# Mutational analysis of a nanobody interface

The target was N-acetylglucosaminyldiphosphoundecaprenol N-acetyl-beta-D-mannosaminyltransferase from Bacteroidota.

Target sequence: MTIQILGIQFFKGKTEEVFTFLKNKGGLLTVPAAPALVTIAHDKEYYDALLESDIVIPDSGYMILIWNTFFKSKINKISGLEFINFFVENINKFKDDTFFLVNPSDVDGKINKDFLNSKGLKIEEKDIYTAPFYNGDVRDTKLLTLIEAQKPKWIFINIGGGTQEKLGLFLKHKLSYSPAILCTGAALAFKTGRQVNMPGWVDYIYMGWLLRCISNPKVFIPRYFSGFKLLNMILINKSNKVTVNN

Starting nanobody, numbered sequentially along the chain: QVQLQESGGGLVQAGGSLRLSCTASGRLLRLYRIGWFRQAPGKEREFVATVPWDGDDTDYADSVKGRFTISRDNAKNTVYLQMNSLKPEDTAVYYCAAAQDFATLEESGFRYWGQGTQVTVSS

Predicted structure:
């Protein structure tokens, strides 16, 4: 089941159910953090990727704090890190499946391959891809051709928030079969040490600010502060789709 | 991405039966579930029944349980709503809709909609 926030169907359940669905049916999984959610009113392709995701993980602690504080229905956090940890802890259930990694650099590709292989997978050089700089256009037909020929069951896209979800949706639309497409790059990068900051660190800053505002309602709220933009967006739109500005 | 077309609506006497069809097109239909909704004159649209495209977990509104049966024919990409023991209060425009498999059963959870088909139950 899900809770709808800003038109987006956030998964409500256990991490195990997510993997059962993806293993059996495939589909697009996304894990939006608060900074990305702020952008949906001005980035139609990103918003479409979230709306067309088969599973959207409620990873933003800030969004969850807003929703649980101001609305009757409640949702629990599932982090992208928790998702990756569950996968690794249960690696024996996936060791016979096929994998493909889409990475932002050759170095990241090697690090991600070595990490996953150290956990028991058998990822080869043919199973990794270094994405070009897309410059706003994620229609990568070379990647599409490579994936279509290999037909991996699991596709990890680790190229940065915003772009990775758009690429994931492109693949969902164009592939002849239904792989599990995982847009969890920040969590994997943290596990490998490529990203020093814990995934969702901006959410913690926003949560601290919101709690201070609740405790002292006279706190100044600058209109351009990204945390305020998301708070305002959720309070105004609630469960409804956000109007996308050209 | 998913396109839906209803058919089979019409006029029927109370106590009669009617079968609605919803033909779907699109890629990766197995990731979705199909639902039937209805809107009576002057009322809000309400949930009737749902079936996942891949799986057997069906659900029904209390008002139609035991009278309506949802089924599918994957070879024809078609979902059926068999409506038996029809009552005048079943008179409505019936809509076929599609959602991601985990989506809420409320109207807001369904992203893709057909144009609707009129069902009229006369006394």
């Amino acid at each position: 089941m899900t809770i709808q926030i800003l038109g987006i169907q956030f998964f409500k359940g256990k991490t195990e159910e997510v993997f059962t669905f993806l293993k059996n049916k495939g589909g697009l999984l996304t894990v939006p953090a608060a900074p990305a959610l702020v952008t949906i009113a001005h980035d139609k392709e990103y918003y479409d990727a979230l709306l067309e995701s088969d599973i959207v993980i409620p990873d933003s602690g800030y969004m969850i704090l807003i929703w649980n504080t101001f609305f009757k229905s409640k949702i629990n956090k599932i982090s992208g890190l928790e998702f990756i940890n569950f996968f690794v802890e249960n690696i024996n259930k996936f060791k016979d499946d096929t994998f493909f990694l889409v990475n932002p650099s050759d170095v990241d590709g090697k690090i991600n391959k070595d990490f996953l292989n150290s956990k028991g997978l058998k990822i080869e050089e043919k199973d990794i891809y270094t994405a070009p700089f897309y410059n706003g256009d994620v229609r990568d037909t070379k990647l599409l051709t490579l994936i279509e020929a290999q037909k991996p069951k699991w596709i990890f896209i680790n190229i940065g928030g915003g772009t990775q979800e758009k690429l994931g949706l492109f693949l969902k639309h164009k592939l002849s079969y239904s792989p599990a497409i995982l847009c969890t790059g920040a969590a994997l990068a943290f596990k490998t040490g490529r990203q020093v900051n814990m995934p969702g660190w901006v959410d913690y800053i926003y949560m601290g600010w919101l709690l201070r505002c609740i405790s002292n309602p006279k706190v100044f709220i600058p209109r351009y502060f990204s945390g305020f933009k998301l708070l305002n967006m959720i309070l105004i739109n609630k469960s409804n789709k956000v109007t996308v500005n050209n | 991405q998913v396109q839906l077309q209803e058919s089979g609506g019409g006029l029927v006497q109370a106590g009669g039966s009617l079968r609605l069809s919803c033909t779907a097109s699109g890629r990766l239909l197995r990731l979705y579930r199909i639902g039937w909704f209805r809107q009576a004159p002057g009322k809000e649209r309400e949930f009737v029944a749902t079936v996942p495209w891949d799986g057997d977990d069906t659900d029904y509104a209390d008002s139609v349980k035991g009278r309506f049966t949802i089924s599918r024919d994957n070879a024809k990409n078609t979902v059926y709503l068999q409506m038996n023991s029809l009552k005048p209060e079943d008179t409505a425009v019936y809509y076929c809709a599609a959602a991601q498999d985990f989506a809420t059963l409320e109207e807001s959870g369904f992203r893709y909609w057909g144009q609707g088909t009129q069902v009229t139950v006369s006394s």

All structures and all effects of mutation were inferred from computational predictions rather than measured.

## 1. Round one: F102Y

The main finding for F102Y was that it greatly weakened the predicted interaction. Phe102, in the binder's CDR3, had rested against target Phe11, Phe21 and Ile55, whereas the variant could not be placed reliably. A hydroxyl group is plausibly costly among such nonpolar side chains. The starting design remained the baseline.

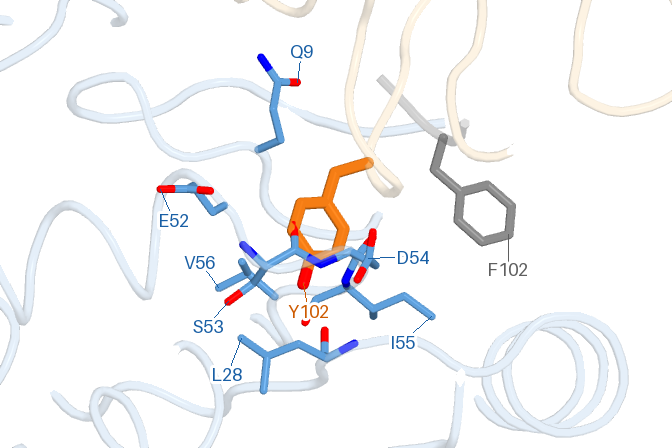
F102Y laid onto the earlier pose near target Ser53, Asp54 and Ile55, with the old side chain gray, the new one orange and target residues blue. Throughout, dashed lines are the polar contacts of just the one model drawn; the text goes by what most predictions agree on, which may be fewer bonds.

## 2. Round two: Q100P/G109A

Against the baseline, Q100P/G109A lost heavily on predicted binding and was discarded. In CDR3, Gln100 had hydrogen-bonded to the backbone of target Leu51 and Ser53, while Gly109 only grazed target Gln4 and Gln9. No dependable complex emerged. Proline cannot donate hydrogen bonds and restricts loop shape, which could explain the loss, although this round did not separate the mutations.

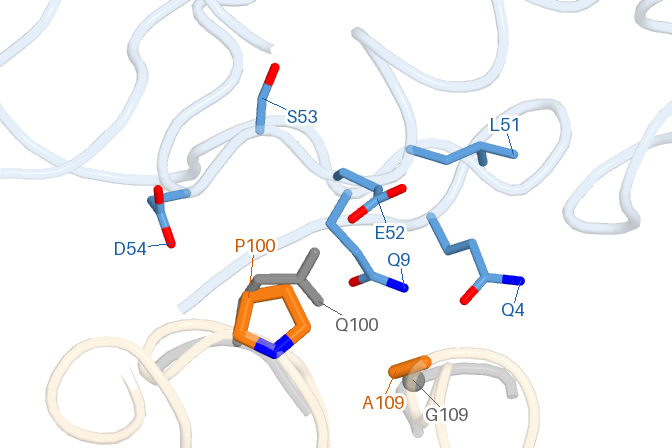
Q100P/G109A with target Gln4, Gln9, Leu51 and Ser53.

## 3. Round three: R111L/Y112K

The binder next received R111L/Y112K, and the predicted outcome was a decline in binding. At the end of CDR3, Arg111 had lain against target Leu51, close to the like-charged target Lys241, and Tyr112 had brushed target Glu52. The variant's position was uncertain, and it was dropped. Any relief of repulsion from Lys241 was apparently outweighed by other effects of the pair.

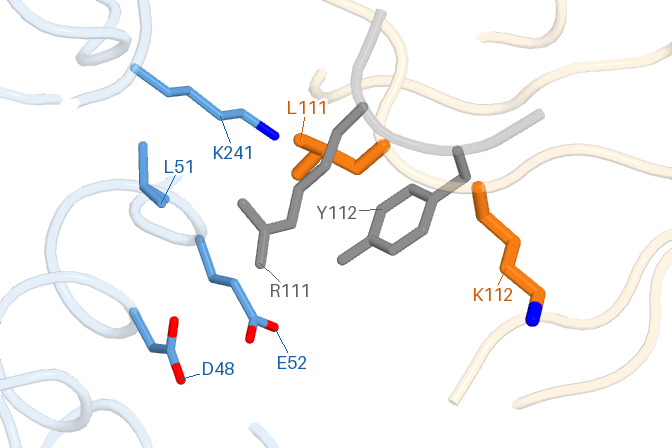
R111L/Y112K with target Asp48, Leu51, Glu52 and Lys241.

## 4. Round four: D101Q/T104N

The key point about D101Q/T104N was that it strengthened the modelled interaction, making this variant the baseline. In CDR3, Gln101 kept the contact that Asp101 had made with target Phe21 but lost the salt bridge to target Lys25. Asn104 only skimmed target Thr2, Gln4 and Gln9, where the Thr104 backbone had hydrogen-bonded to Thr2.

Contacts also shifted in the binder's CDR1. Arg30 gained a hydrogen bond to the backbone of target Leu175, Tyr32 gained one to target Glu52, and Leu31 replaced Leu28 against target Lys172. Arg27 lost its bonds to the backbone of target His173 and Leu175. The gain may have reflected this resettling, but neither mutation could be credited alone.

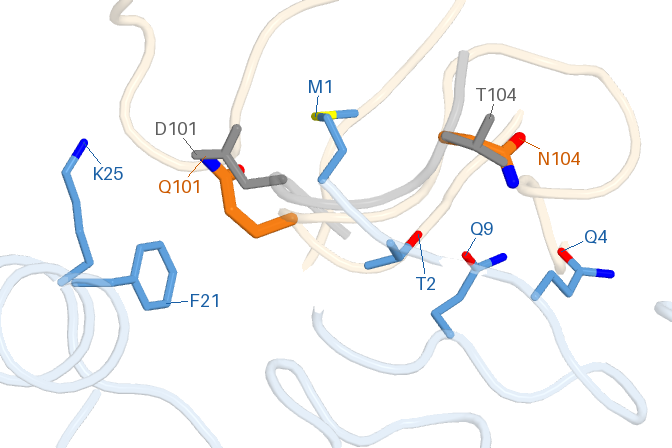
D101Q/T104N with target Thr2, Gln4, Gln9, Phe21 and Lys25.

## 5. Round five: F102A/G109L

Compared with the new baseline, F102A/G109L was expected to bind far less well and was rejected. Binder Phe102 had combined its nonpolar contacts with a backbone hydrogen bond to target Thr2, while Gly109 lay at the fringe of target Gln4 and Gln9. The variant had no well-defined binding mode. Alanine probably left the hydrophobic patch uncovered, although the bulky leucine may also have interfered.

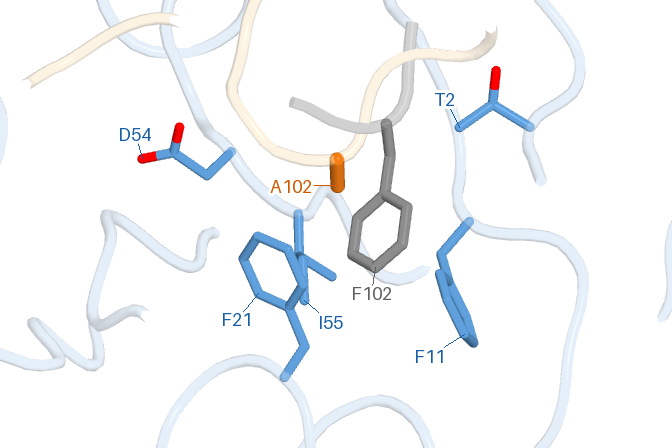
F102A with target Thr2, Phe11, Phe21 and Ile55.

## 6. Round six: S108R

A single mutation, S108R, was made in CDR3, and computed binding fell sharply. Ser108 had made only glancing contact with target Gln4 and Gln9, yet the arginine variant found no convincing placement and was set aside. So slight a contact did not explain the loss, though a long, charged side chain may not have fitted there.

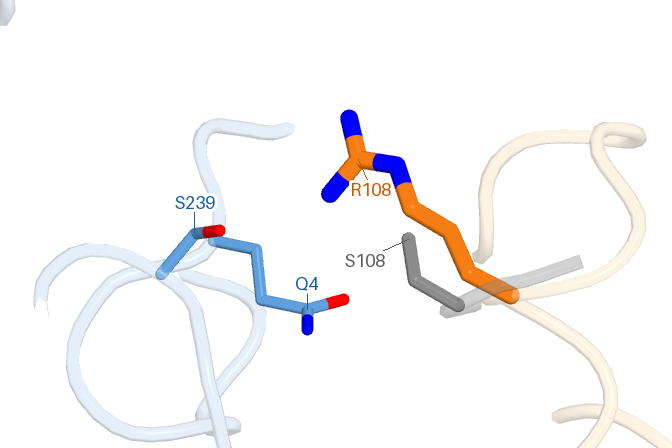
S108R with target Gln4 and Ser239.

## 7. Round seven: R111D

The essential result for R111D was a much weaker predicted interaction. In the baseline, binder Arg111 formed salt bridges with target Asp48 and Glu52 and leaned on Leu51 and Glu52. With aspartate, the complex was no longer well defined. The acidic neighbours probably mattered more than target Lys241, so that reversing the charge exchanged attraction for repulsion. Arginine was retained.

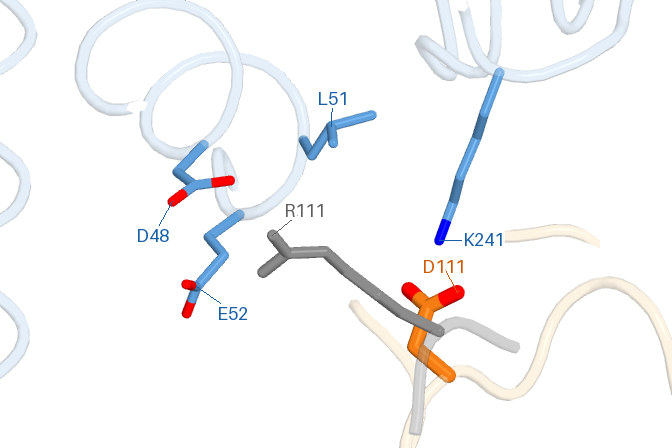
R111D with target Asp48, Leu51, Glu52 and Lys241.

## 8. Round eight: R30Q

Against the baseline, R30Q won on predicted binding and was carried forward. In CDR1, Arg30 had hydrogen-bonded to the backbone of target Leu175, whereas Gln30 scarcely reached target Lys25 and Ser178. However, binder Arg27 gained bonds to the backbone of target Lys172 and His173, and framework Gln1 gained one to His173. Binder Leu31 lost contact with target Lys172, and Tyr32 lost its bond and packing with target Glu52. Removing one of two nearby arginines may have let the other engage more favorably.

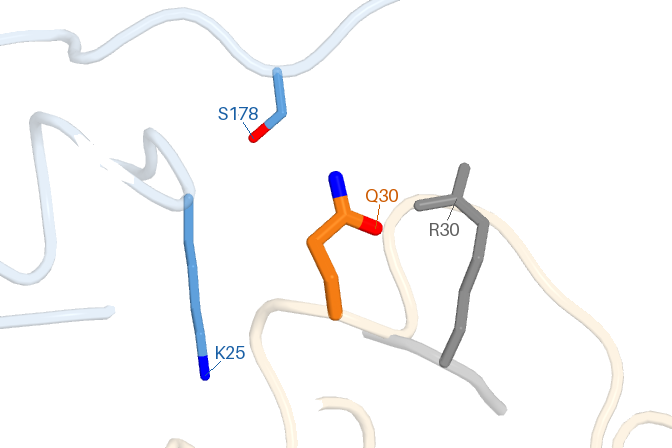
R30Q with target Lys25 and Ser178, the old binder laid onto the new pose.

## 9. Round nine: Q100N

The mutation Q100N was introduced, and the predicted outcome was a steep decline in binding. Binder Gln100 had hydrogen-bonded to the backbone of target Leu51, but no trustworthy arrangement was found with asparagine. Since asparagine carries the same amide on a side chain one methylene shorter, reach was the likely requirement. Glutamine stayed.

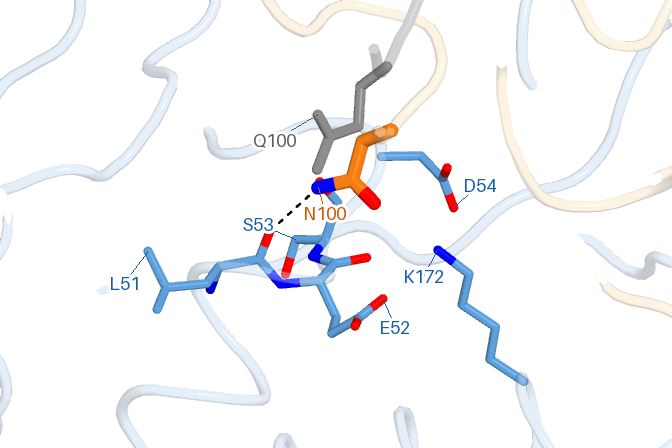
Q100N with target Leu51, Glu52 and Ser53.

## 10. Round ten: L31Y/N104F

The main finding for L31Y/N104F was that it severely weakened the computed interaction. Leu31 of CDR1 had nestled among target Phe21, Lys25, Gly27 and Asp54. Binder Asn104 by now bonded to target Thr2 and Gln9 through its backbone, and to Gln9 through its side chain. The variant could not be positioned with confidence and was abandoned. Tyrosine may have crowded the leucine site, phenylalanine may have disrupted the polar contacts, or both.

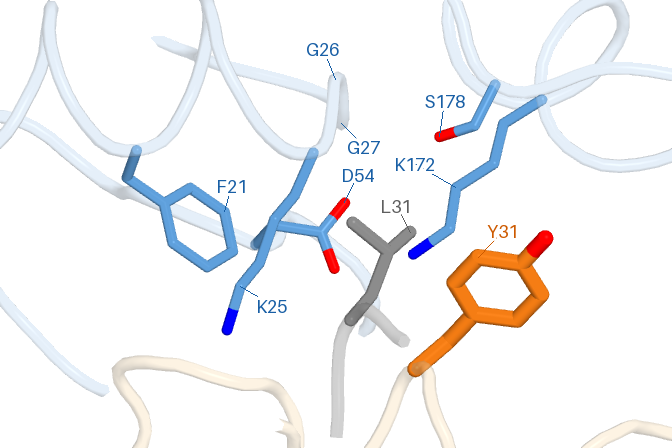
L31Y laid onto the earlier pose, with target Phe21, Lys25, Gly27 and Asp54.

## 11. Round eleven: Y32R/A103G

Relative to the baseline, Y32R/A103G lost by a wide margin on predicted binding and was not kept. Tyr32 of CDR1 had lightly touched target Lys172, and Ala103 of CDR3 had sat against target Gln9. The new contacts could not be established. Arginine might have been repelled by the lysine, while glycine would have removed a methyl contact and could have loosened the loop.

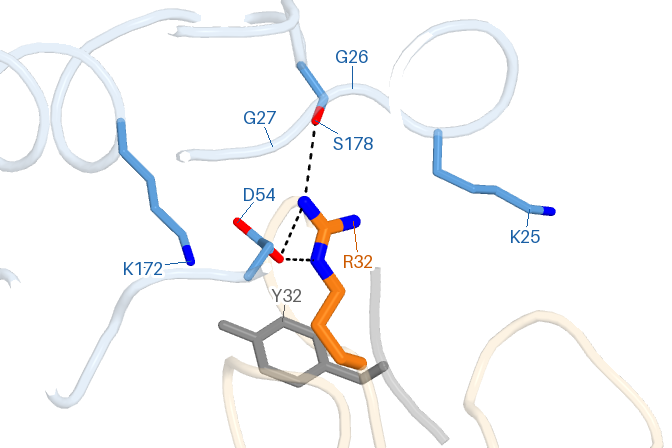
Y32R with target Lys25, Asp54, Lys172 and Ser178.

## 12. Round twelve: Q30F/R111Y

The binder was given Q30F/R111Y, and modelled binding dropped greatly. Phe30 pressed against target Lys25 and Ser178, which Gln30 had hardly reached. Tyr111 lay against target Leu51, Glu52 and Lys241 but lacked the arginine's salt bridge to Glu52. Elsewhere in the binder, Gln101 gained a hydrogen bond to target Lys25, while Leu28 and Leu31 lost contact with target Lys172 and Asp54, respectively. The added aromatic packing apparently failed to offset these losses, and the pair was discarded.

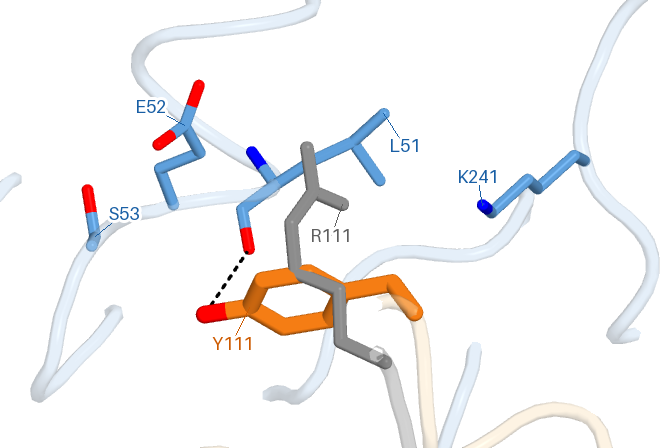
R111Y with target Leu51, Glu52, Ser53 and Lys241.

## 13. Round thirteen: D54P/A103G

The key point about D54P/A103G was that it left the predicted interaction far weaker. The binder's own Asp54, in CDR2, had contacted target Lys25 through packing and a backbone hydrogen bond, and Ala103 had rested on target Gln9. The variant gave no credible complex and was rejected. Proline may have distorted CDR2, but A103G had now appeared in two failed pairs and was also suspect.

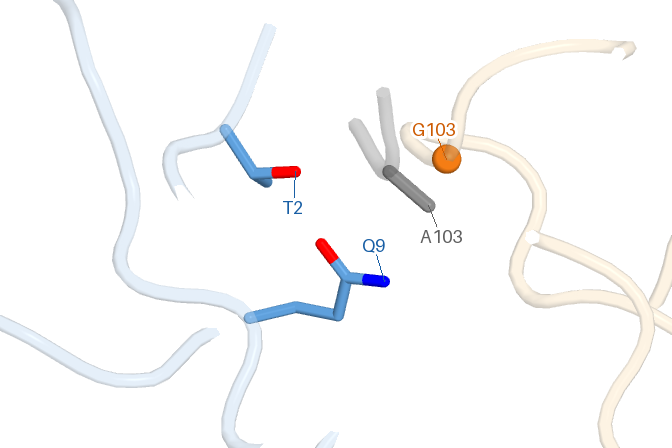
A103G with target Thr2 and Gln9.

## 14. Round fourteen: G109A

Against the baseline, G109A came out ahead on predicted binding and was adopted. Like the glycine before it, binder Ala109 only grazed target Gln4 and Gln9, so contacts did not explain the gain. Alanine may have steadied CDR3 by limiting backbone flexibility. The result also pointed to Q100P as the likelier cause of the loss in round two, although the background differed.

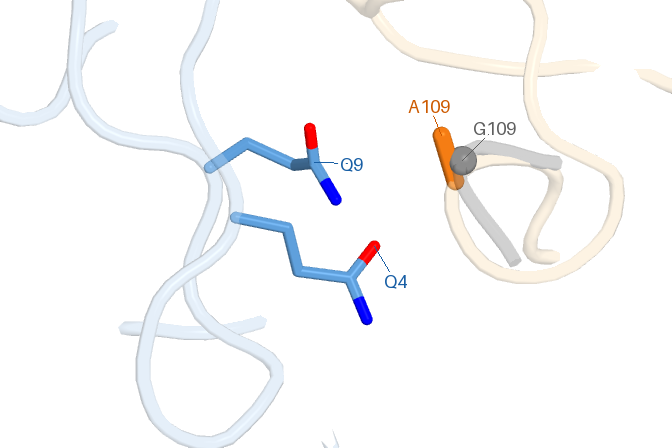
G109A with target Gln4 and Gln9.

## 15. Round fifteen: F102Y

F102Y was made again on the current baseline, and the predicted outcome was a decline in binding, milder than in round one. Tyr102 still lay against target Phe11, Phe21 and Ile55, and kept the main-chain hydrogen bond with Thr2 while losing that with Met1. At target Lys25, binder Asp54 exchanged its backbone bond for a salt bridge, and Gln101 gained a hydrogen bond. The ring could thus be accommodated, but its hydroxyl seemed unsuited to the nonpolar patch. Phenylalanine was retained.

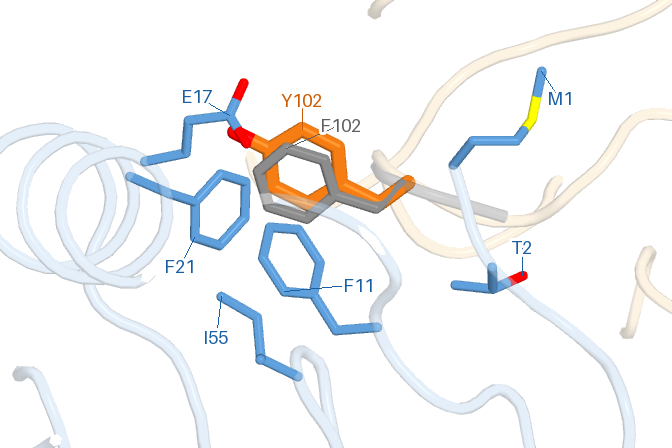
F102Y with target Met1, Thr2, Phe11, Phe21 and Ile55.

## 16. Round sixteen: D57K/Q101E

The essential result for D57K/Q101E was a stronger predicted interaction, and both mutations were kept. Binder Glu101 preserved the contact with target Phe21 and added a salt bridge to Lys25, while binder Arg111 no longer sat close to target Lys241. Position 57, in CDR2, made no persistent target contact with either side chain. The salt bridge was a plausible contributor, but it was not tested alone, and binding had been predicted to improve in round four despite the loss of a similar bridge from Asp101. Glutamate's greater length may have suited the site better.

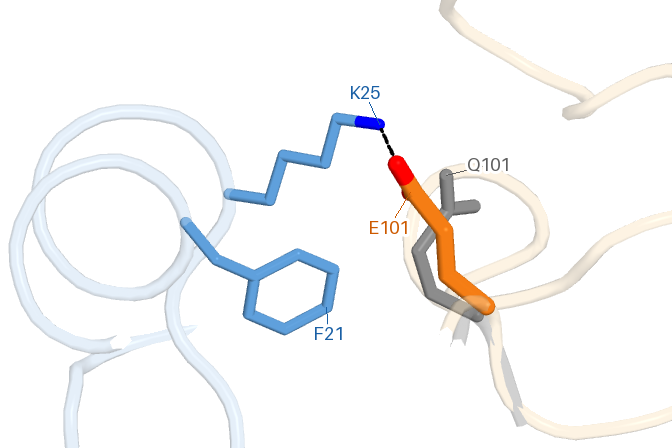
Q101E with target Phe21 and Lys25.

## The resulting design and the target's preferences

The best design carried R30Q/D57K/D101E/T104N/G109A. It was predicted to bind far better than the starting nanobody, and its interface was modelled with confidence.

Final sequence: QVQLQESGGGLVQAGGSLRLSCTASGRLLQLYRIGWFRQAPGKEREFVATVPWDGDKTDYADSVKGRFTISRDNAKNTVYLQMNSLKPEDTAVYYCAAAQEFANLEESAFRYWGQGTQVTVSS

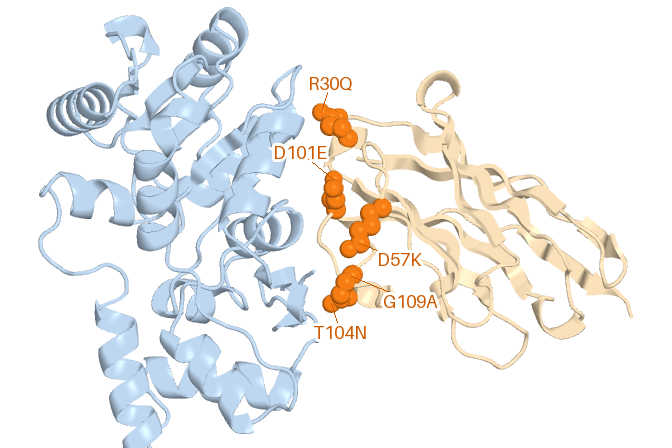
The whole final complex, with the target pale blue, the binder pale orange and side chains that differ from the start as orange spheres.

The predictions favored a hydrophobic centre, with binder Phe102 on target Phe11, Phe21 and Ile55, and binder Leu31 also against Phe21. Around it, they favored a glutamine at binder position 100 long enough to reach the target backbone, arginine at 111 near target Glu52, and, less certainly, glutamate at 101 facing target Lys25. Glutamine was preferred to arginine at 30, and alanine to glycine at 109.

Further binder residues supported the final model. Arg27 bonded to the backbone of target Lys172, His173 and Leu175, Leu28 rested on target Lys172 and Ser178, and Asp54 held target Lys25. Asn104, Leu105 and Ser108 engaged target Thr2, Met1 and Gln4, respectively.

The predictions argued against tyrosine at binder position 102, a shorter amide at 100, arginine at 108 and aspartate at 111. Proline at 54 or 100, glycine at 103, alanine at 102 and new aromatic rings at 30, 31, 104 or 111 also warranted caution, although each was tested only alongside another mutation.